# Designing a minibinder against a bacterial lumazine-binding protein

The target was a bacterial lumazine-binding protein, or possibly one domain of it. Its site spanned a helical stretch, several strands and the loops around them, mixing nonpolar side chains with charged ones.

Target sequence: MSTDPRFSEIVAALGLYFDGLYHSDTEKLGQLFHPQAIYACGTEGSLTHMTMDAYLPMVAKRPSPASRDEPRSDRILSIEFAGPVTAFARAECAIGPKRFTDLLSFIRLDGRWRLIAKVFHFDLEAQAA

Starting binder, 94 residues: SLAELMAYLNGFTVSPDGRVYLENPDGAGQYYLDQEDLEKASPELKKAIKELAKFKKEVKKAIQEGDEKAEELAEEFVERFEELAELIEKELKQ

This is the structural model for those sequences.
Amino acid sequence: MSTDPRFSEIVAALGLYFDGLYHSDTEKLGQLFHPQAIYACGTEGSLTHMTMDAYLPMVAKRPSPASRDEPRSDRILSIEFAGPVTAFARAECAIGPKRFTDLLSFIRLDGRWRLIAKVFHFDLEAQAA
Amino acid sequence: SLAELMAYLNGFTVSPDGRVYLENPDGAGQYYLDQEDLEKASPELKKAIKELAKFKKEVKKAIQEGDEKAEELAEEFVERFEELAELIEKELKQ
């Protein structure tokens, strides 16, 4: 019986993603994001777009969810593959009252999965304090 | 730094249904205004929110287009962000 490691590898990559966001851990996020990754959102009615050399330092400068002892609500909604080196995941997480739905594209390069596109939507929800 | 300026831009959001979140990257404060809060808000606060949201779009466009004034506009955004945070704090604390 053989096991396809792609699912567990993407689950592990999503774990790094969730932990990186929860702790504002730009070392973890930098290991996961490809340097040329796309970060984009249109939720506010105009494009928010960042390169990784802008996005990761911004993450380092904002208060982390961990610093506020926020509950974890990370969820993997789906994982899909297109051949051996291309994957797509839908995920949810939260930072403060922002509830994110992330559309995450991965490519496998040099033996590792890299997050190459983060396109997302967010809602604002009232939080218990 | 650019990282700090981007943190302020990210720290002010208005959802499509008009709710407002403001998080100071250098301070301890978070402010969340739901629809009821906004209905009760003073005309001054409502105006400040609308103006900062419009200005955020202008600043984001300037940054994305590599406009030579983008840093100056982003620094102005920070000043107005802090003014808005103070106004929210006064009105929420009553």

All structures and outcomes here came from computation, and no affinity was measured. Each design added mutations to the parent, the best binder up to that point, and was compared with it. The mutations were carried forward only when that design became the new parent.

## The first helix and the sheet

The first design, E4N with A7L and Y21K, was predicted to weaken binding greatly. In the parent, binder Glu4 and Ala7 lay against target Lys61, while binder Tyr21 covered target Pro97 and Leu124. The mutant could not be placed reliably on the target. Trading an aromatic ring for a charge beside nonpolar residues was a plausible cause, though untested alone.

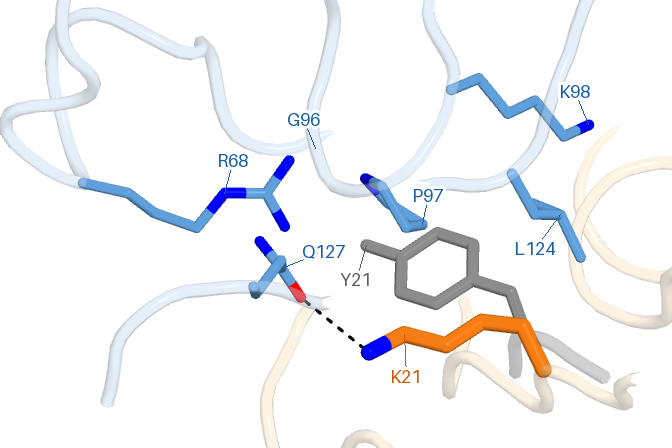
Y21K near target Pro97, Lys98 and Leu124, with the old side chain gray, the new one orange and target residues blue. Here and below, any dashes link polar atoms that lie close in one sampled model; a bond that most other predictions lack is treated as absent in the text.

Pairing A7L with E23W weakened predicted binding. Binder Leu7 reached beyond target Lys61 to Met58 and Arg62. Binder Trp23 rested on target Arg68 and Ile95, but gave up the glutamate's salt bridge to Arg68 and its contact with Pro63. The added bulk may not have repaid the lost charge pair.

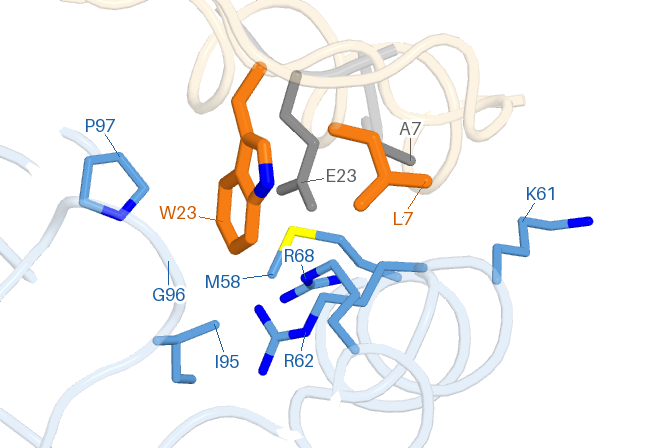
E23W and A7L with target Met58, Lys61, Arg62, Arg68 and Ile95.

A large loss in predicted binding followed E4I, R19E and Q30I. Binder Arg19 had hydrogen-bonded to the backbone of target Leu124, and binder Gln30 to target Arg68. Neither replacement side chain could donate a hydrogen bond, and isoleucine could not accept one either. With no dependable model of the complex, the cause stayed uncertain.

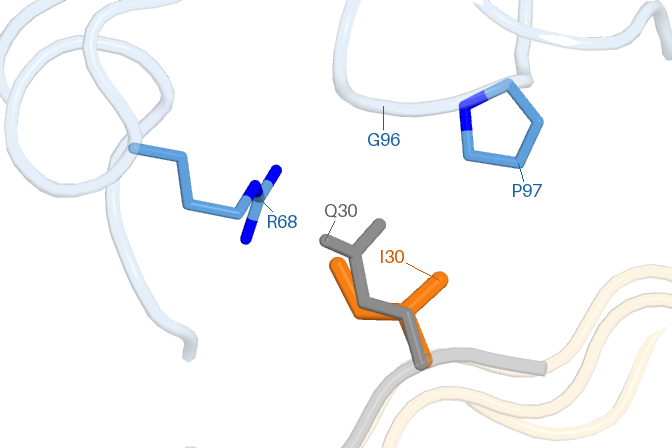
Q30I beside target Arg68, Gly96 and Pro97.

E23G, Q30K and K54E together were predicted to weaken binding severely. Again no trustworthy complex emerged. Glycine removed the acidic partner of target Arg68, and binder Lys30 probably brought a like charge close to that arginine. Binder Lys54 had made no consistent target contact.

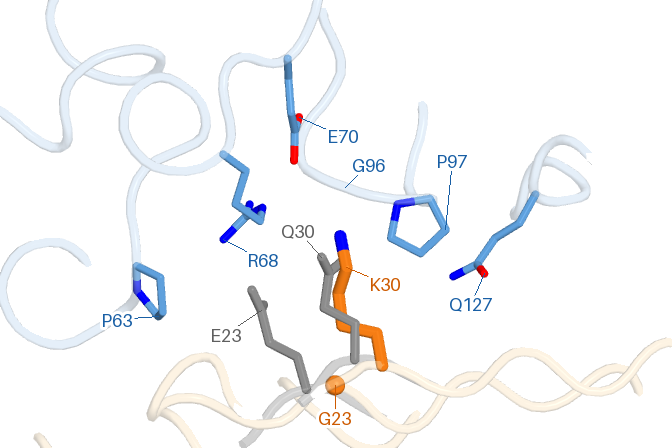
Q30K and E23G near target Pro63, Arg68 and Glu70.

## The sheet and the target's C-terminal stretch

The design with A3Y, P16A and Y32R was predicted to bind more weakly. Binder Tyr3 still met target Pro57, but binder Ala16 lost the proline's contact with target Thr43. Binder Arg32 kept only target Pro97, whereas the tyrosine had also lain against Glu125 and Ala126 and hydrogen-bonded to the latter's backbone. A flexible, charged chain seemed a poor substitute for a flat ring.

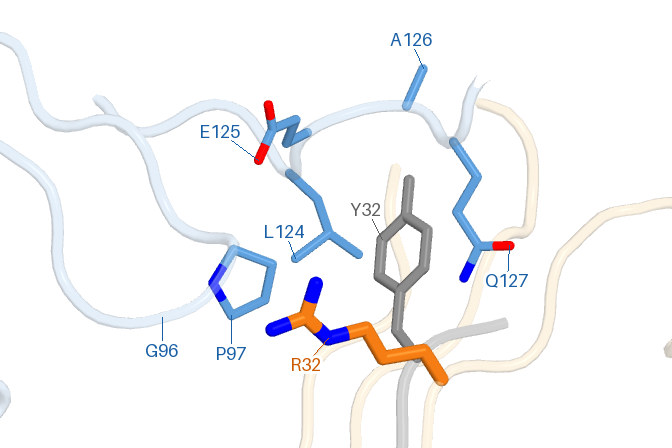
Y32R near target Pro97, Glu125 and Ala126.

T13S with Y32F was predicted to strengthen binding, and this design became the parent. Binder Ser13 hydrogen-bonded to target Lys98, which the threonine had only pressed against, and kept its contact with Phe122 while leaving Glu44. Binder Phe32 lacked the tyrosine's hydrogen bond but settled on target Pro97, Leu124 and Glu125. Either the new polar bond or the nonpolar fit could have helped.

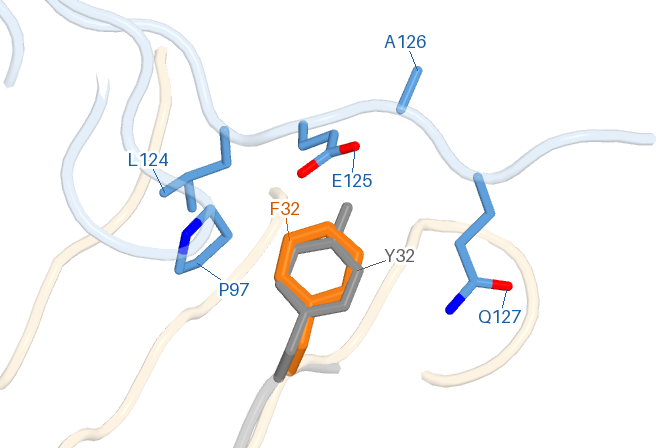
Y32F among target Pro97, Leu124, Glu125 and Ala126.

Predicted binding strengthened with E4L and R19K, which were both carried forward. Binder Leu4 only grazed target Lys61, giving up the glutamate's salt bridge, while binder Ala7 regained contact with that lysine. Binder Lys19 met target Leu124 just as the arginine had. These contacts did not readily explain the gain.

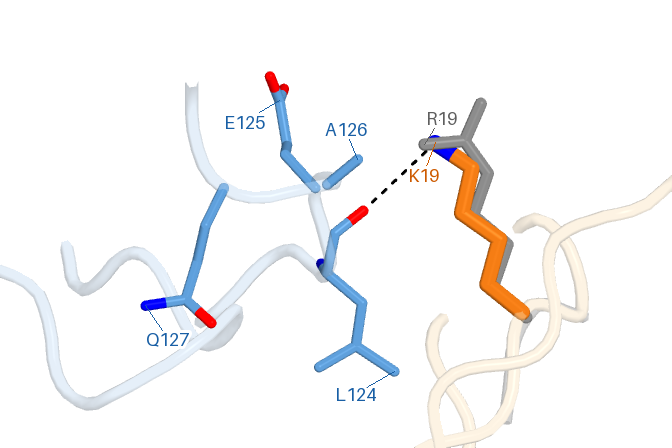
R19K alongside target Leu124, Glu125 and Ala126.

## Around the target's Thr43–Glu44 loop

F12L and K56R weakened predicted binding. Binder residue 12 remained at the fringe of target Glu44, and binder Arg56 preserved the salt bridge to it. Elsewhere, binder Asn10 lost its backbone hydrogen bond to target Lys98, and binder Ala7 and Glu23 lost packing contacts. The mutations may have shifted how the binder sat.

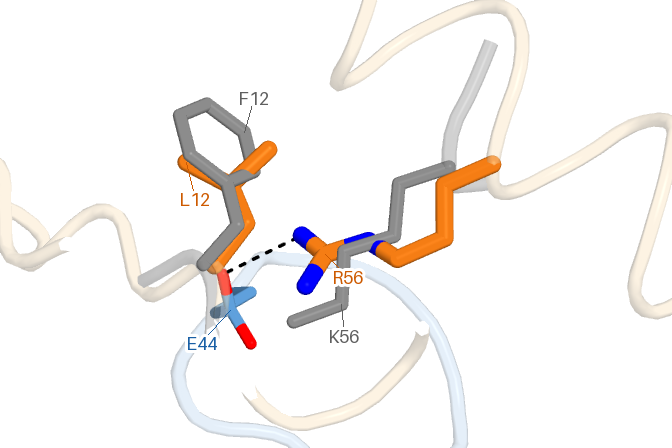
K56R and F12L near target Glu44.

The combination of S13T, N24I and F32L was also predicted to weaken binding. Binder Thr13 returned to packing without the hydrogen bond to target Lys98. Binder Leu32 held target Leu124 and Ala126 but lost Pro97 and Glu125, suggesting that it covered this surface less well than a ring. Binder residue 24 skimmed target Pro63 before and after.

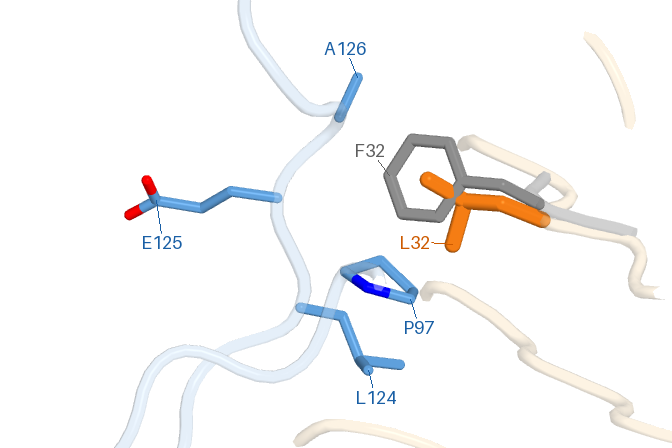
F32L with target Pro97, Leu124, Glu125 and Ala126.

With P16K and K56S, predicted binding fell. Binder Lys16 left target Thr43 and only brushed His121, while the short binder Ser56 lost the salt bridge to target Glu44. Binder Lys60 picked up Glu44 but dropped its hydrogen bond to target Ser46, an exchange that apparently did not compensate.

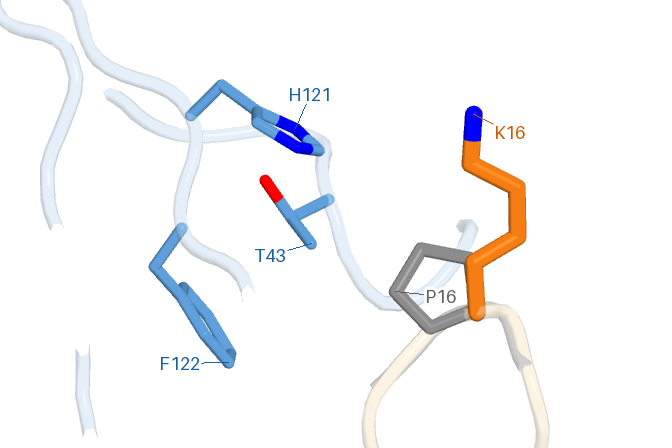
P16K near target Thr43, His121 and Phe122.

Reverting two residues, S13T and K19R, was predicted to weaken binding sharply. Binder Arg19 made the same contacts with target Leu124 as lysine, whereas binder Thr13 again lacked the hydrogen bond to target Lys98. That pointed toward serine's value, although the contacts scarcely explained so large a drop.

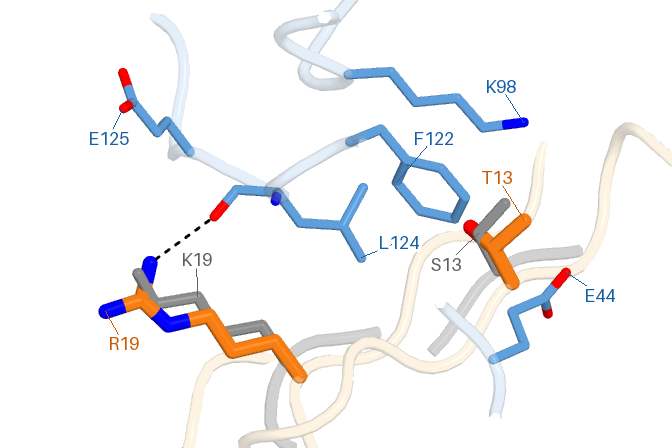
S13T and K19R with target Glu44, Lys98, Phe122 and Leu124.

## The first helix and a loop of the sheet

N10H, F12N and Q30M gave weaker predicted binding. Binder His10 added target Met50 to its contact with Met58 but lost the backbone hydrogen bond to Lys98. Binder Met30 lay against target Arg68 without the glutamine's hydrogen bond. Binder Asn12 remained marginal to the interface, though losing phenylalanine might have loosened the binder's own fold.

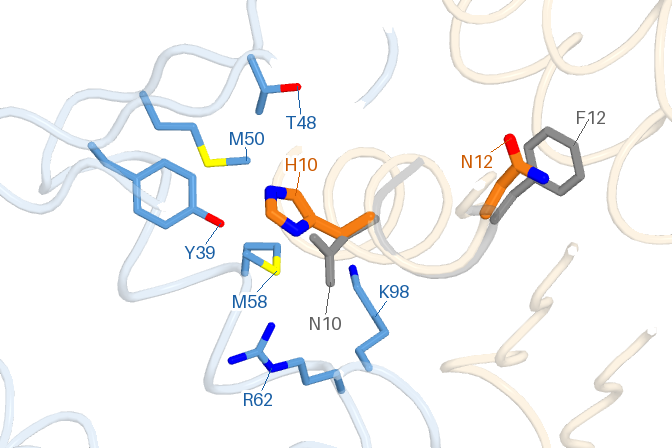
N10H and F12N near target Met50, Met58 and Lys98.

A7V, N10D and K19R left predicted binding essentially unchanged, so the parent stayed. Binder Val7 extended to target Met58 and Arg62, and binder Asp10 formed salt bridges with target Arg62 and Lys98. Binder Arg19 kept its hold on target Leu124, while binder Glu23 lost target Pro63. The extra contacts brought no net benefit, perhaps because salt bridges must repay the cost of stripping water from their charges.

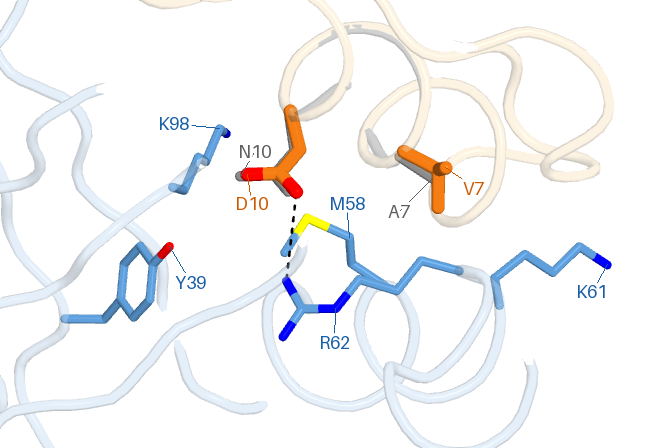
N10D and A7V among target Met58, Lys61, Arg62 and Lys98.

N24I with G29N made no appreciable difference to predicted binding. Binder residue 24 still only skimmed target Pro63, and binder residue 29 had no lasting target contact in either form. Both loop positions seemed to tolerate these substitutions.

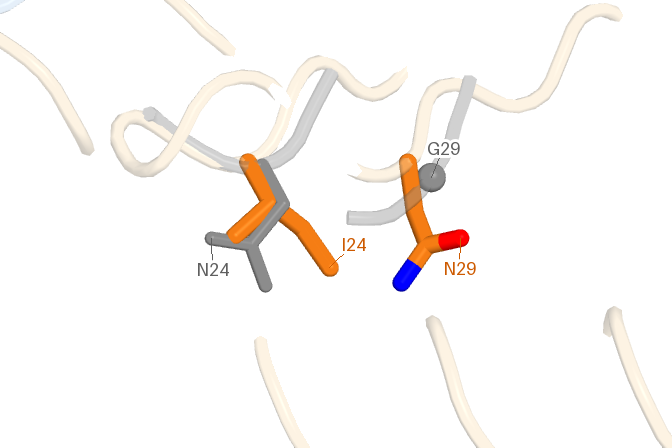
N24I and G29N, with no target residue close enough to be drawn.

## The third helix and the wider interface

The design carrying N24I, K60E and L92A was predicted to strengthen binding and replaced the parent. Binder Lys60 had hydrogen-bonded to target Ser46 and Thr48, whereas Glu60 bonded to Thr48 and packed against it. Binder Lys57 gained a hydrogen bond to the backbone of target Glu44, and binder Asn10 exchanged its bond to target Lys98 for one to Tyr39. Binder Ile24 stayed peripheral and Ala92 lay outside the interface, making K60E a plausible but unproven contributor.

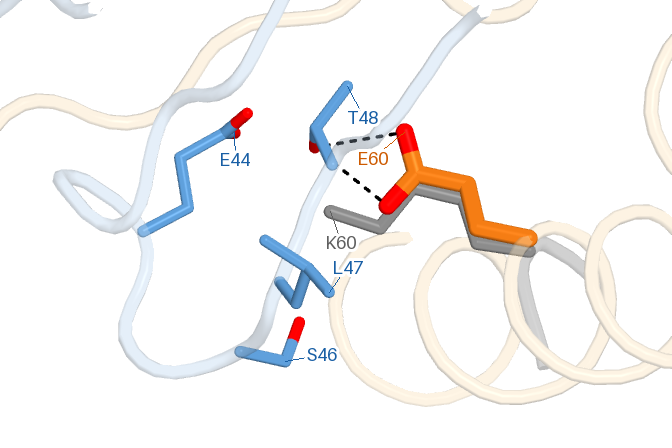
K60E beside target Glu44, Ser46, Leu47 and Thr48.

A3K and F12L reduced predicted binding. Binder Ala3 had fitted against target Pro57 and Lys61, but the longer lysine met Asp53 instead, and binder Met6 lost target Met58. Binder Leu12 still hardly reached target Glu44. The first helix may have been displaced, though F12L had also appeared in an earlier loss.

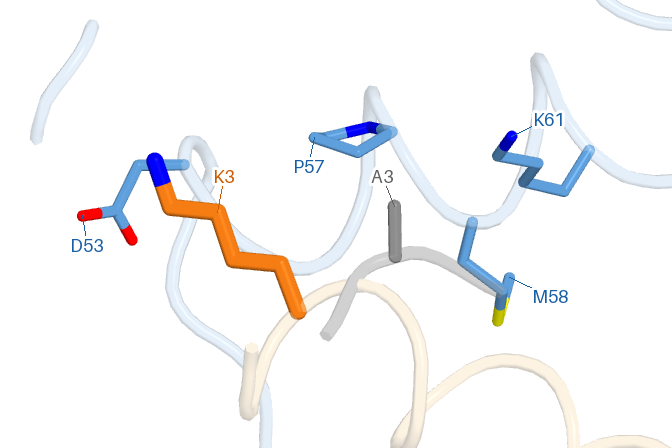
A3K near target Asp53, Pro57, Met58 and Lys61.

Predicted binding dropped steeply with E23K and E60N. Binder Lys23 lost both the salt bridge to target Arg68 and the packing on Pro63, and binder Gln30 also came away from Arg68. Binder Asn60 kept the hydrogen bond to target Thr48 but no longer packed against it. Placing a positive charge near target Arg62 and Arg68 was the likelier problem.

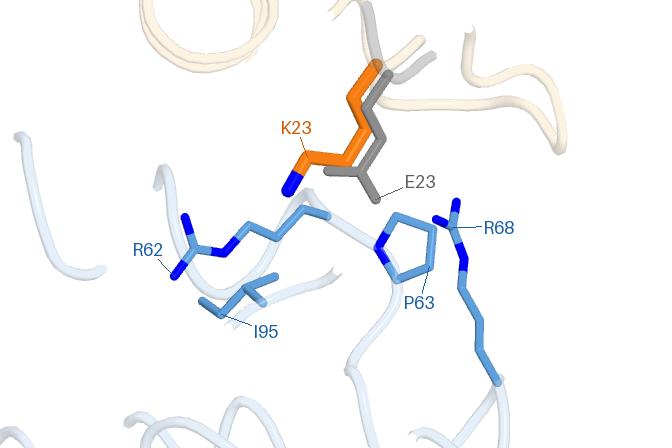
E23K with target Arg62, Pro63 and Arg68.

P16A, Y21L and P25E were predicted to weaken binding substantially. Binder Ala16 retained only faint contact with target Thr43 and His121. Binder Leu21 met the same target residues as tyrosine, Pro97, Lys98 and Leu124, but with a smaller side chain, and binder Glu25 stayed peripheral. Removing two prolines may also have made the binder's loops less rigid.

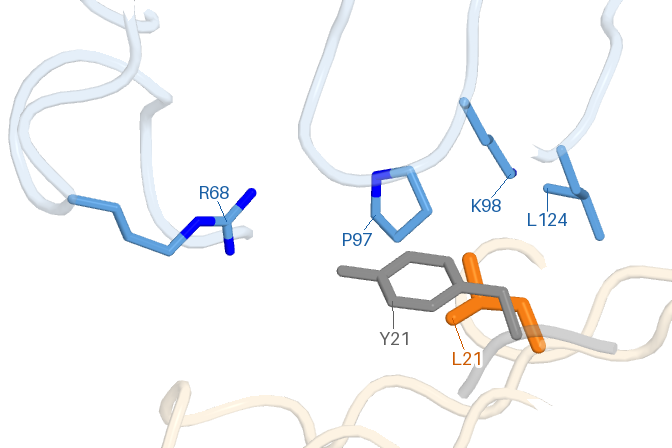
Y21L against target Pro97, Lys98 and Leu124.

I24V with Q30N had no clear effect on predicted binding and was not kept. Binder Val24 grazed target Pro63 as isoleucine had, while the shorter binder Asn30 lost contact with target Arg68. That contact therefore appeared dispensable in this parent.

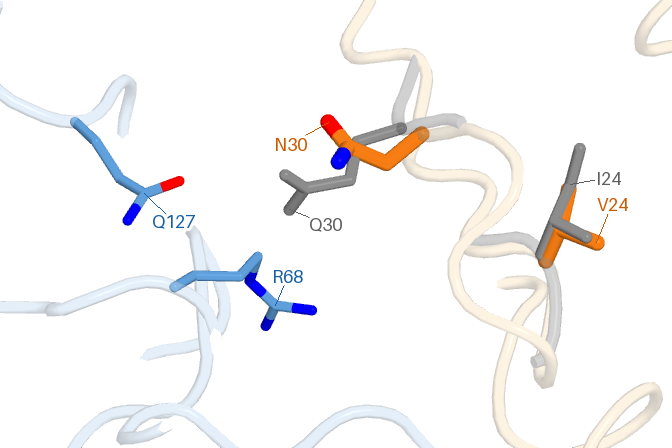
Q30N and I24V near target Arg68 and Gln127.

## What the target wanted from a binder

The best design carried E4L, T13S, R19K, N24I, Y32F, K60E and L92A. It was predicted to bind far more strongly than the starting binder, with a confidently modelled interface.

Final sequence: SLALLMAYLNGFSVSPDGKVYLEIPDGAGQYFLDQEDLEKASPELKKAIKELAKFKKEVEKAIQEGDEKAEELAEEFVERFEELAELIEKEAKQ

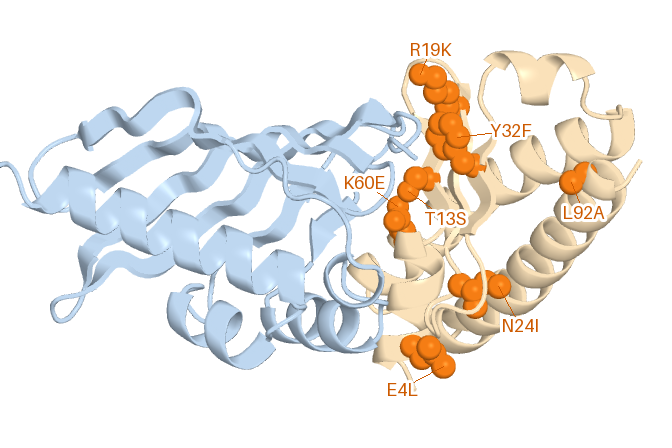
The final complex, with the target pale blue, the binder pale orange and side chains that differ from the start as orange spheres.

Because mutations always came in groups, each preference was an inference. The predictions favored aromatic rings at binder positions 21 and 32, tyrosine and phenylalanine respectively, over target Pro97 and Leu124. They favored a small hydrogen-bonding serine at 13 beside target Lys98, and an acid at 23 facing target Arg68. Lysine at 19 served the backbone of target Leu124, although arginine made the same contacts.

Along the target's loop from Thr43 to Thr48, the predictions favored binder Pro16 against Thr43, Lys56 paired with Glu44, and Glu60 on Thr48. On the target's helix, they favored a small binder residue at 3 against Pro57, with binder Met6 and Asn10 resting on Met58. Binder positions 24 and 29 tolerated change, as did shortening Gln30 to asparagine.

The changes to avoid, as far as the predictions showed, were positive charge near target Arg68, loss of the binder's acid at 23 or either aromatic ring, a return to threonine at 13, and replacement of binder Pro16 or Phe12, even though the latter hardly met the target.